A tyrosine on a helix of the target, carboxymuconolactone decarboxylase, is the landmark of this site: several side chains of a 73-residue minibinder gather around it. All structures and binding changes here are computed predictions, not experimental observations.

Target sequence: MARVPLLEADDLPEEYRYLFTENDVGDAHIFQAMANAPELLQWYMRYSTRLWDVLPAREREVVILAAARALEHEYEWHQHVRLGREAGVTDAEITAISEGDLAALSDRDAALVTYARSVALGDPRDGDHDRLGEYYDVETVVGVAMLVAHYVATARVLDAFDVATEEAFVGWRP

Starting binder: GKERLRRKIIEFLRENFGPREFEEFARDALKYIDSPELKLFDFDLFAVDDLRFFMFVFVGVKLTPEQAEEILA

Co-folded model of the target and the binder:
């Protein structure tokens, strides 16, 4: 049970109610929890949107899945299996990320996965940085690090409030 | 639909911001209106709060409900 109220649109001050559409955003437990601080939630959403520009959608989801798996974070993994599939990440690639089977990934995806994992675990390595730099310019490498760090921070917030998935966990090999 | 919404957003931005700000906001608005990643937005059924969400979260422009109603009218 979450340690803070999970708010709905009618619970928000009128000036912030627009942050919850009826469809998807207002149904996510993480946003319902963060809505207890609605001004911060609007800036969190704004920043999150800019981070989505760091990479094309598929590669972004590969990074997020790798970070979520490294953290063993069920909420983030569960959400991003769905979003990853929508962005074109195949089930074979999701399985490869889940199991750490780098040989089953392209060299570029393996570089992304390795980098995302080591940053998420707080153990960045010169080799992982250099390998990623073979595929991406420095602006993009910085953006990937910031994207991974964003999902680490979000995982800590989810855990701080004991926020559960909205439905049964999809599993590590969905 | 979407073409009308695009035109109304650009018209609003042009009327309310100077040239430099207009160029930045218009670039972002057009980028995200045309993004295939925004599947959760049905721009043909865009309500006031959907436009306010879109404009702040994706463009960085905070609309009053009245401004959003004007754009959608």
């Amino acid at each position: 049970m979450a340690r803070v109220p999970l708010l709905e649109a009618d619970d928000l001050p009128e000036e912030y109610r627009y942050l919850f559409t009826e469809n998807d955003v207002g149904d996510a437990h993480i946003f319902q929890a963060m809505a207890n601080a609605p001004e911060l939630l609007q800036w969190y959403m704004r920043y999150s949107t800019r981070l989505w520009d760091v990479l094309p959608a598929r590669e972004r989801e590969v990074v997020i899945l790798a970070a979520a798996r490294a953290l063993e974070h069920e909420y983030e993994w569960h959400q991003h299996v769905r979003l990853g599939r929508e962005a074109g990440v195949t089930d074979a690639e999701i399985t490869a990320i889940s199991e750490g089977d780098l040989a089953a990934l392209s060299d570029r995806d393996a570089a992304l996965v390795t980098y995302a994992r080591s940053v998420a675990l707080g153990d960045p390595r010169d080799g992982d940085h250099d390998r990623l730099g073979e595929y991406y310019d420095v602006e993009t490498v910085v953006g990937v690090a910031m994207l991974v760090a964003h999902y680490v921070a979000t995982a800590r917030v989810l855990d701080a409030f004991d926020v559960a998935t909205e439905e049964a966990f999809v599993g590590w090999r969905p | 639909g979407k073409e009308r919404l695009r035109r109304k957003i650009i018209e609003f931005l042009r009327e309310n911001f100077g040239p430099r700000e207009f160029e930045e906001f218009a670039r972002d608005a057009l980028k995200y209106i045309d993004s295939p990643e925004l599947k959760l937005f049905d721009f043909d059924l865009f309500a006031v709060d959907d436009l306010r969400f879109f404009m702040f979260v994706f463009v960085g422009v905070k609309l009053t409900p009245e401004q959003a109603e004007e754009i959608l009218a």

Each mutant is made from the baseline, the best binder so far, and compared with it.

## Mutant 1

Problem: Can Phe41Arg with Asp50Gly out-bind the baseline?

Solution: Yes, it is predicted to, and both mutations carry forward. Neither position makes much contact before or after, but binder Asp42 and Phe43 now reach target Asp24 and Asn23. Removing an acid and adding a base may suit this acidic target loop, though neither mutation can be credited alone.

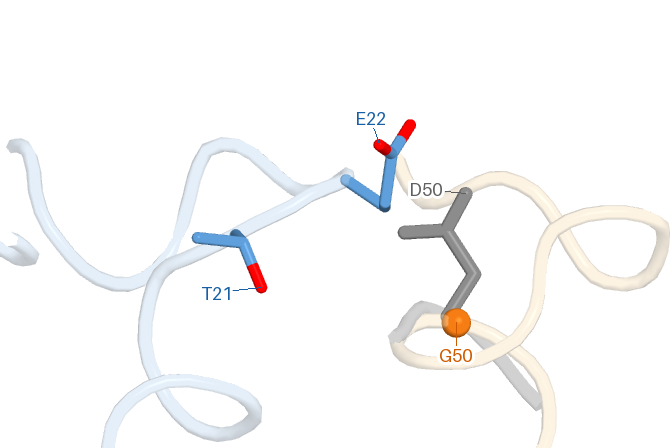
Asp50Gly near target Thr21 and Glu22, with the old side chain gray, the new orange and target residues blue. Dashes in these pictures mark polar contacts in a single prediction; the text goes by what most predictions agree on, which may be fewer bonds.

## Mutant 2

Problem: Before I order Asp49Tyr with Arg52His, does the pair hurt binding?

Solution: Yes, predicted binding suffers badly. Both original residues rest against target Tyr18, and binder Asp49 hydrogen-bonds to target Thr21. The mutant cannot be placed reliably, so its contacts are unknown.

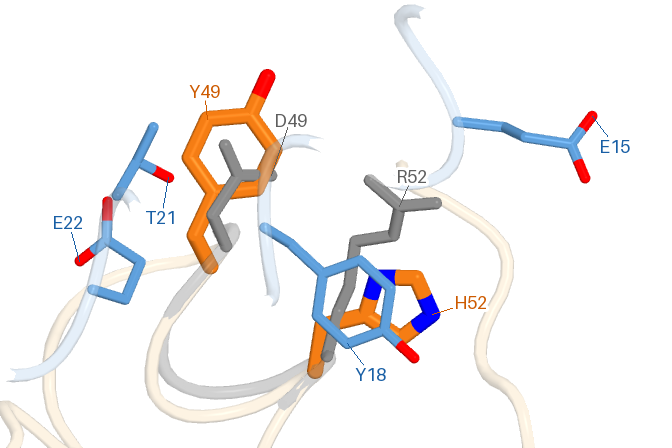
Asp49Tyr and Arg52His with target Tyr18, Thr21 and Glu22.

## Mutant 3

Problem: What binding outcome is expected for Glu37Asp?

Solution: Likely comparable to the baseline, which stays. The shorter acid in the binder's third helix loses the salt bridge to target Arg60, suggesting that this bridge contributes little.

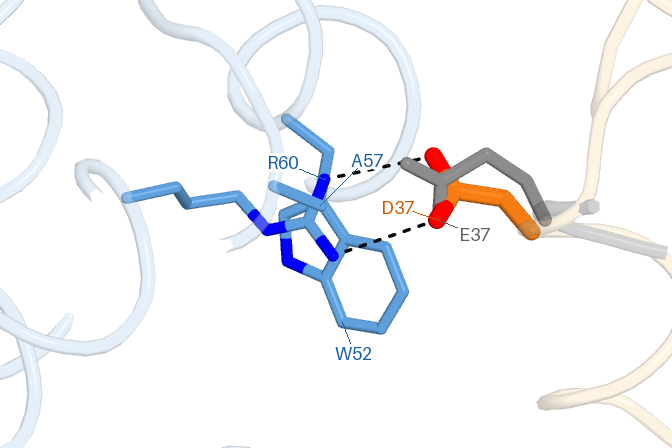
Glu37Asp with target Trp52, Ala57 and Arg60.

## Mutant 4

Problem: Does Val57Ile push affinity up or down?

Solution: Neither, the prediction suggests, and valine stays. In the binder's fourth helix, isoleucine keeps the contact with target Met45 and the backbone hydrogen bond to target Arg46, while losing target Thr49. The extra carbon seems to buy nothing.

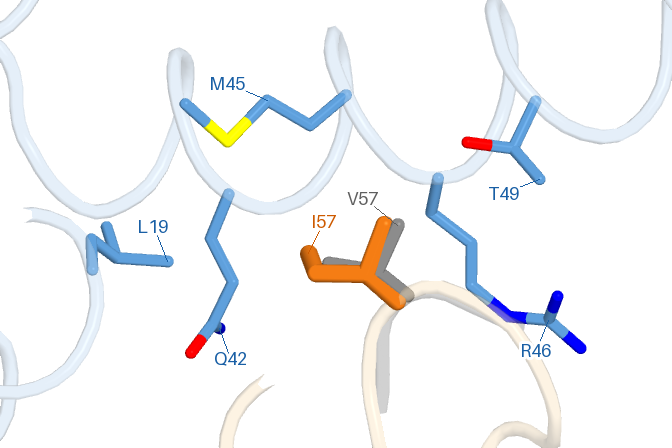
Val57Ile with target Met45, Arg46 and Thr49.

## Mutant 5

Problem: Can Asp44Lys with Phe56Gln out-bind the baseline?

Solution: No, it is predicted to fall short. Lysine in the binder's loop keeps the backbone hydrogen bond with target Glu22 and removes a like-charge pairing. Glutamine in the fourth helix keeps target Gln42 but loses Trp43 and Arg46. Lost packing may outweigh the charge relief, though the effects are not separated here.

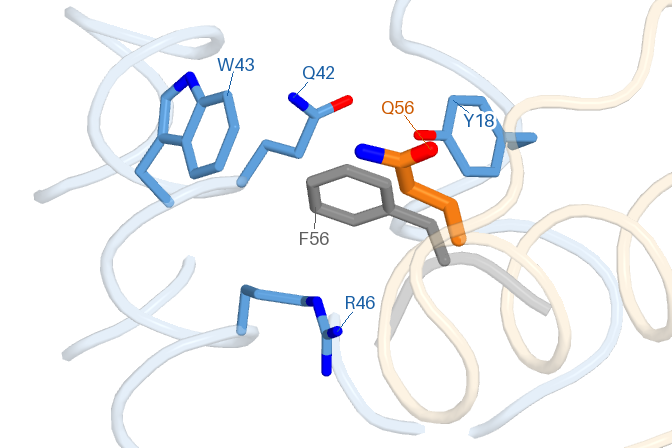
Phe56Gln with target Gln42, Trp43 and Arg46.

## Mutant 6

Problem: Before Phe56Leu goes on the order sheet, does it hurt binding?

Solution: Yes, modelled binding suffers. Leucine touches target Tyr18 and Gln42 but gives up the ring's contacts with Trp43 and Arg46, and binder Lys62 loses its hydrogen bond to target Gln42. Being hydrophobic is apparently not enough here.

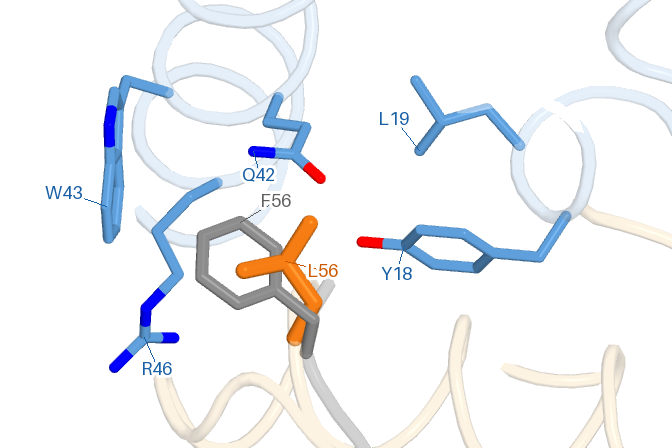
Phe56Leu with target Tyr18, Gln42, Trp43 and Arg46.

## Mutant 7

Problem: How is Phe43Val expected to compare with the baseline?

Solution: Likely much improved, and it becomes the baseline. Phenylalanine in the binder's loop leans on target Asn23, which valine only grazes. Meanwhile, binder Arg41 gains a backbone hydrogen bond with target Asp24 and contact with Phe31, and binder Leu40 meets target Leu83. The smaller side chain may let its neighbours settle closer.

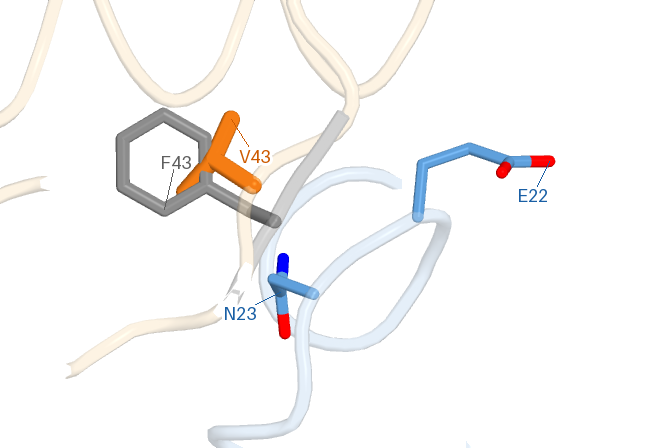
Phe43Val with target Glu22 and Asn23.

## Mutant 8

Problem: Which way do Phe53Ser and Phe58Glu together move affinity?

Solution: Sharply down, by prediction. In the baseline's fourth helix, Phe53 nestles among target Leu19, Asn23, Val25 and Met45, while binder Phe58 covers target Thr49. No dependable pose emerges for the mutant. Polar replacements probably strip away hydrophobic packing, but their shares are unknown.

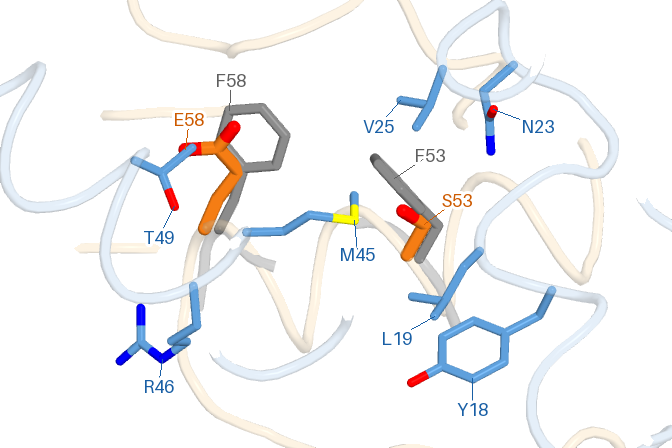
Phe53Ser and Phe58Glu with target Leu19, Val25, Met45 and Thr49.

## Mutant 9

Problem: Can Asp42Gly out-bind the baseline?

Solution: Yes, in the prediction it can, and it is kept. Aspartate in the binder's loop lies against target Asp24, whereas glycine hardly meets it. Binder Arg41 trades contact with target Phe31 for packing and a hydrogen bond with target Thr49. Less repulsion between acids, or a more flexible backbone, could explain the gain.

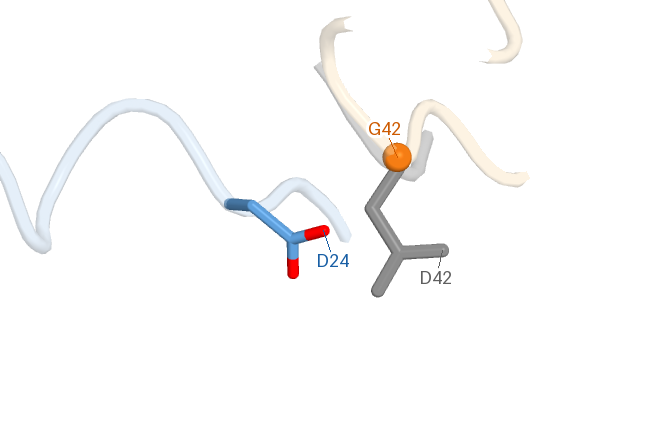
Asp42Gly with target Asp24.

## Mutant 10

Problem: Before I order Phe53Met, does it hurt binding?

Solution: Yes, computed binding weakens. Methionine retains target Val25 but loses Leu19, Asn23 and Met45. Despite new backbone hydrogen bonds to target Glu22 nearby, a flexible chain seems a poor substitute for the broad ring.

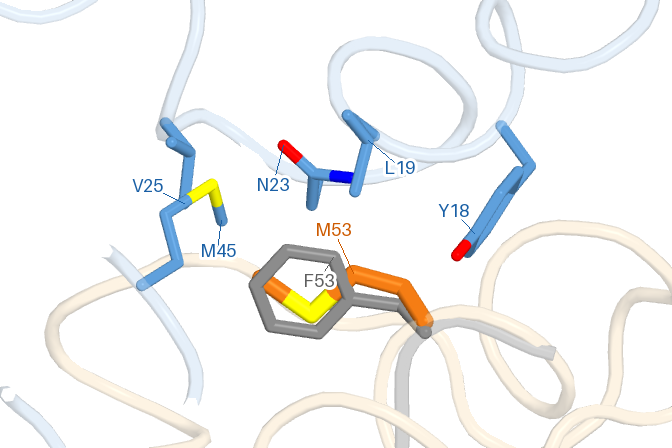
Phe53Met with target Leu19, Asn23, Val25 and Met45.

## Mutant 11

Problem: What binding outcome is expected for Phe56Val with Val59Trp?

Solution: Likely greatly impaired. Binder position 56 loses target Trp43 and Arg46, and position 59, also in the fourth helix, loses its backbone hydrogen bond to that arginine. Loosening both holds on one residue may compound the damage.

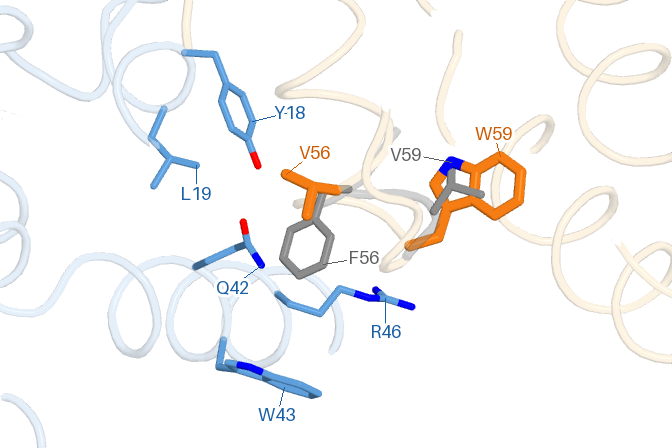
Phe56Val and Val59Trp with target Gln42, Trp43 and Arg46.

## Mutant 12

Problem: Does Phe56Val alone push affinity up or down?

Solution: Down, by prediction. Valine keeps target Tyr18 and Gln42 but again misses Trp43 and Arg46. The drop is smaller than the pair's, suggesting that Val59Trp adds harm of its own there.

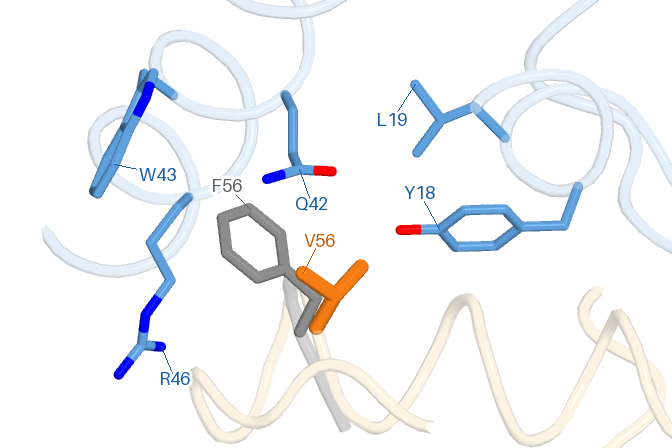
Phe56Val with target Tyr18, Gln42, Trp43 and Arg46.

## Mutant 13

Problem: Can Lys62Leu out-bind the baseline?

Solution: No, the prediction is a tie, and lysine stays. This binder loop position gives up a salt bridge with target Glu15 and a hydrogen bond to target Gln42. Both seem dispensable, perhaps because water competes for such polar groups.

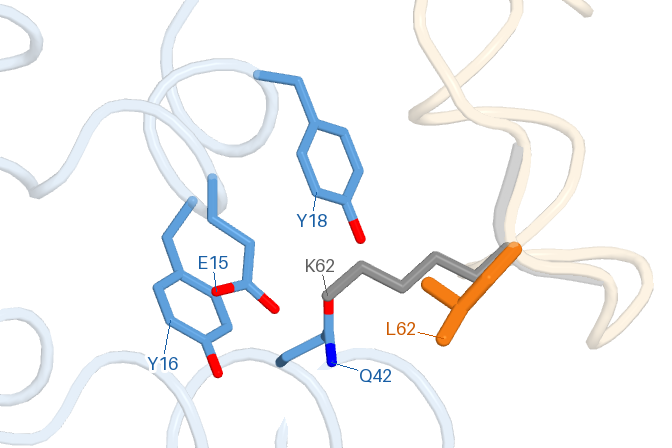
Lys62Leu with target Glu15, Tyr18 and Gln42.

## Mutant 14

Problem: Before Ala47Asn with Gly50His goes on order, does the pair hurt binding?

Solution: Yes, predicted binding suffers greatly. Histidine in the fourth helix gains a hydrogen bond to target Thr21's backbone, but binder loop position 47 largely loses target Glu22, and binder Asp44 loses its backbone bond to it. Either larger side chain might pry the loops apart.

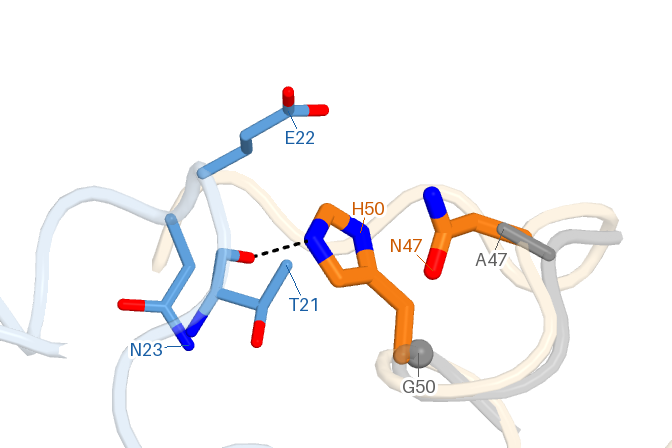
Ala47Asn and Gly50His with target Thr21, Glu22 and Asn23.

## Mutant 15

Problem: How is Leu40Ile with Gly60Trp expected to fare?

Solution: Likely far worse than the baseline. Binder Leu40, in the third helix, contacts target Glu86, while binder Gly60, in a loop, skims target Arg46. The mutant has no trustworthy pose, so contacts cannot explain the loss or assign the blame.

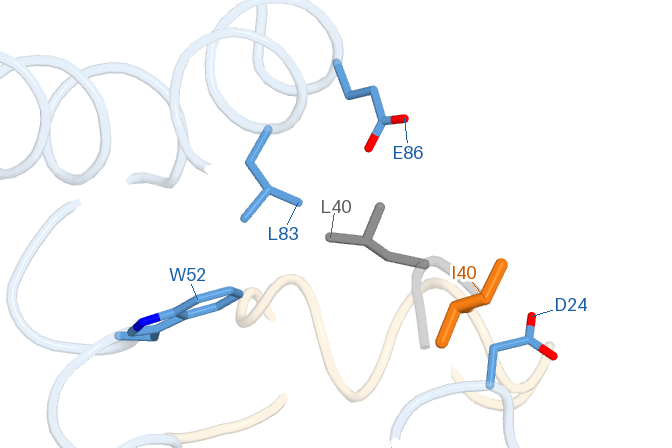
Leu40Ile, laid onto the baseline's pose, with target Trp52, Leu83 and Glu86.

## Mutant 16

Problem: In your view, does Phe56Gln alone raise or lower affinity?

Solution: It lowers predicted affinity. Glutamine adds a hydrogen bond to target Gln42 but, like leucine and valine, loses Trp43 and Arg46. That shared loss points to the value of the aromatic ring.

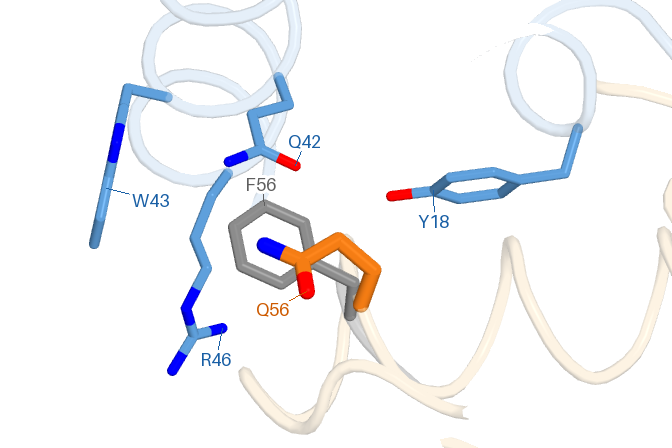
Phe56Gln with target Tyr18, Gln42, Trp43 and Arg46.

## Mutant 17

Problem: Can Phe58Tyr out-bind the baseline?

Solution: No, it ties in the prediction, and phenylalanine stays. Tyrosine preserves both the packing against target Thr49 and the backbone hydrogen bond to target Arg46. Its hydroxyl appears to be merely tolerated.

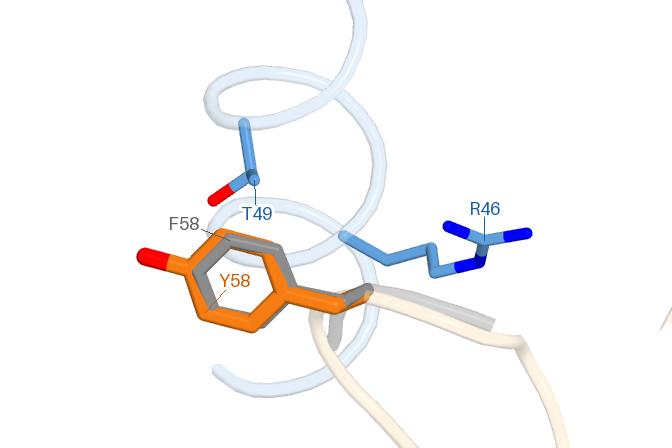
Phe58Tyr with target Arg46 and Thr49.

## Mutant 18

Problem: Before I order Asp49Lys, does it hurt binding?

Solution: Yes, modelled binding suffers severely. Lysine keeps target Tyr18 but exchanges Thr21 and Glu22 for contact with Arg17 and a hydrogen bond to Phe20's backbone. Binder Phe53 also loses target Asn23. Charge repulsion from target Arg17 may contribute, and the earlier pair containing Asp49Tyr is consistent with a preference for a short side chain.

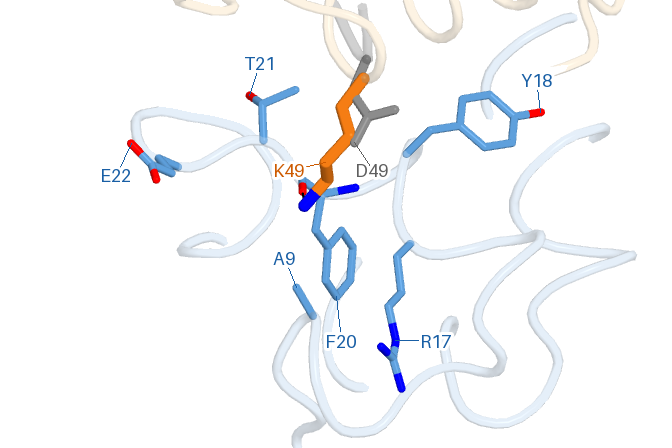
Asp49Lys with target Arg17, Tyr18, Phe20 and Thr21.

## What this target wants

The best design is mutant 9, carrying Phe41Arg, Asp42Gly, Phe43Val and Asp50Gly, and it is predicted to bind far better than the start.

Its sequence: GKERLRRKIIEFLRENFGPREFEEFARDALKYIDSPELKLRGVDLFAVDGLRFFMFVFVGVKLTPEQAEEILA

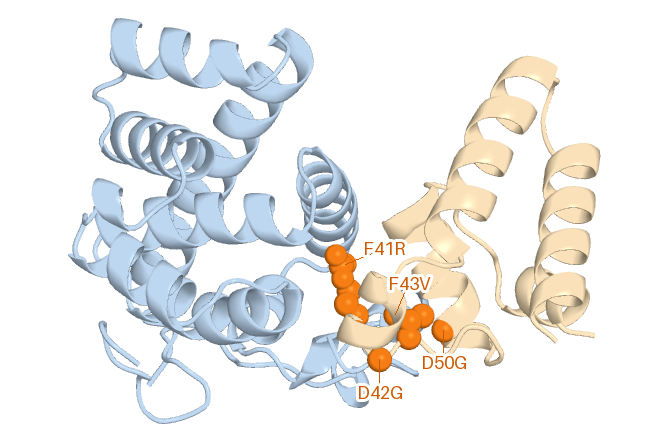
The final complex, with the target pale blue, the binder pale orange and side chains that differ from the start as orange spheres.

The predictions favor an interface carried by the binder's fourth helix. Phe53 fills the patch around target Leu19, Val25 and Met45, while binder Phe56 spans target Tyr18, Gln42, Trp43 and Arg46. A short aspartate suits binder position 49, and the backbone of positions 57 to 59 holds target Arg46.

Facing the target's acidic loop, the predictions favor small residues at binder positions 42 and 43, along with Arg41 and Gly50 as a pair. Conservative swaps at binder positions 57 and 58 are tolerated, and the salt bridges from 37 and 62 each appear optional. The changes to avoid are replacing the rings at 53 or 56 with nonaromatic side chains, putting lysine at 49 and, on the less certain evidence of paired mutations, adding bulk at 47, 50, 59 or 60.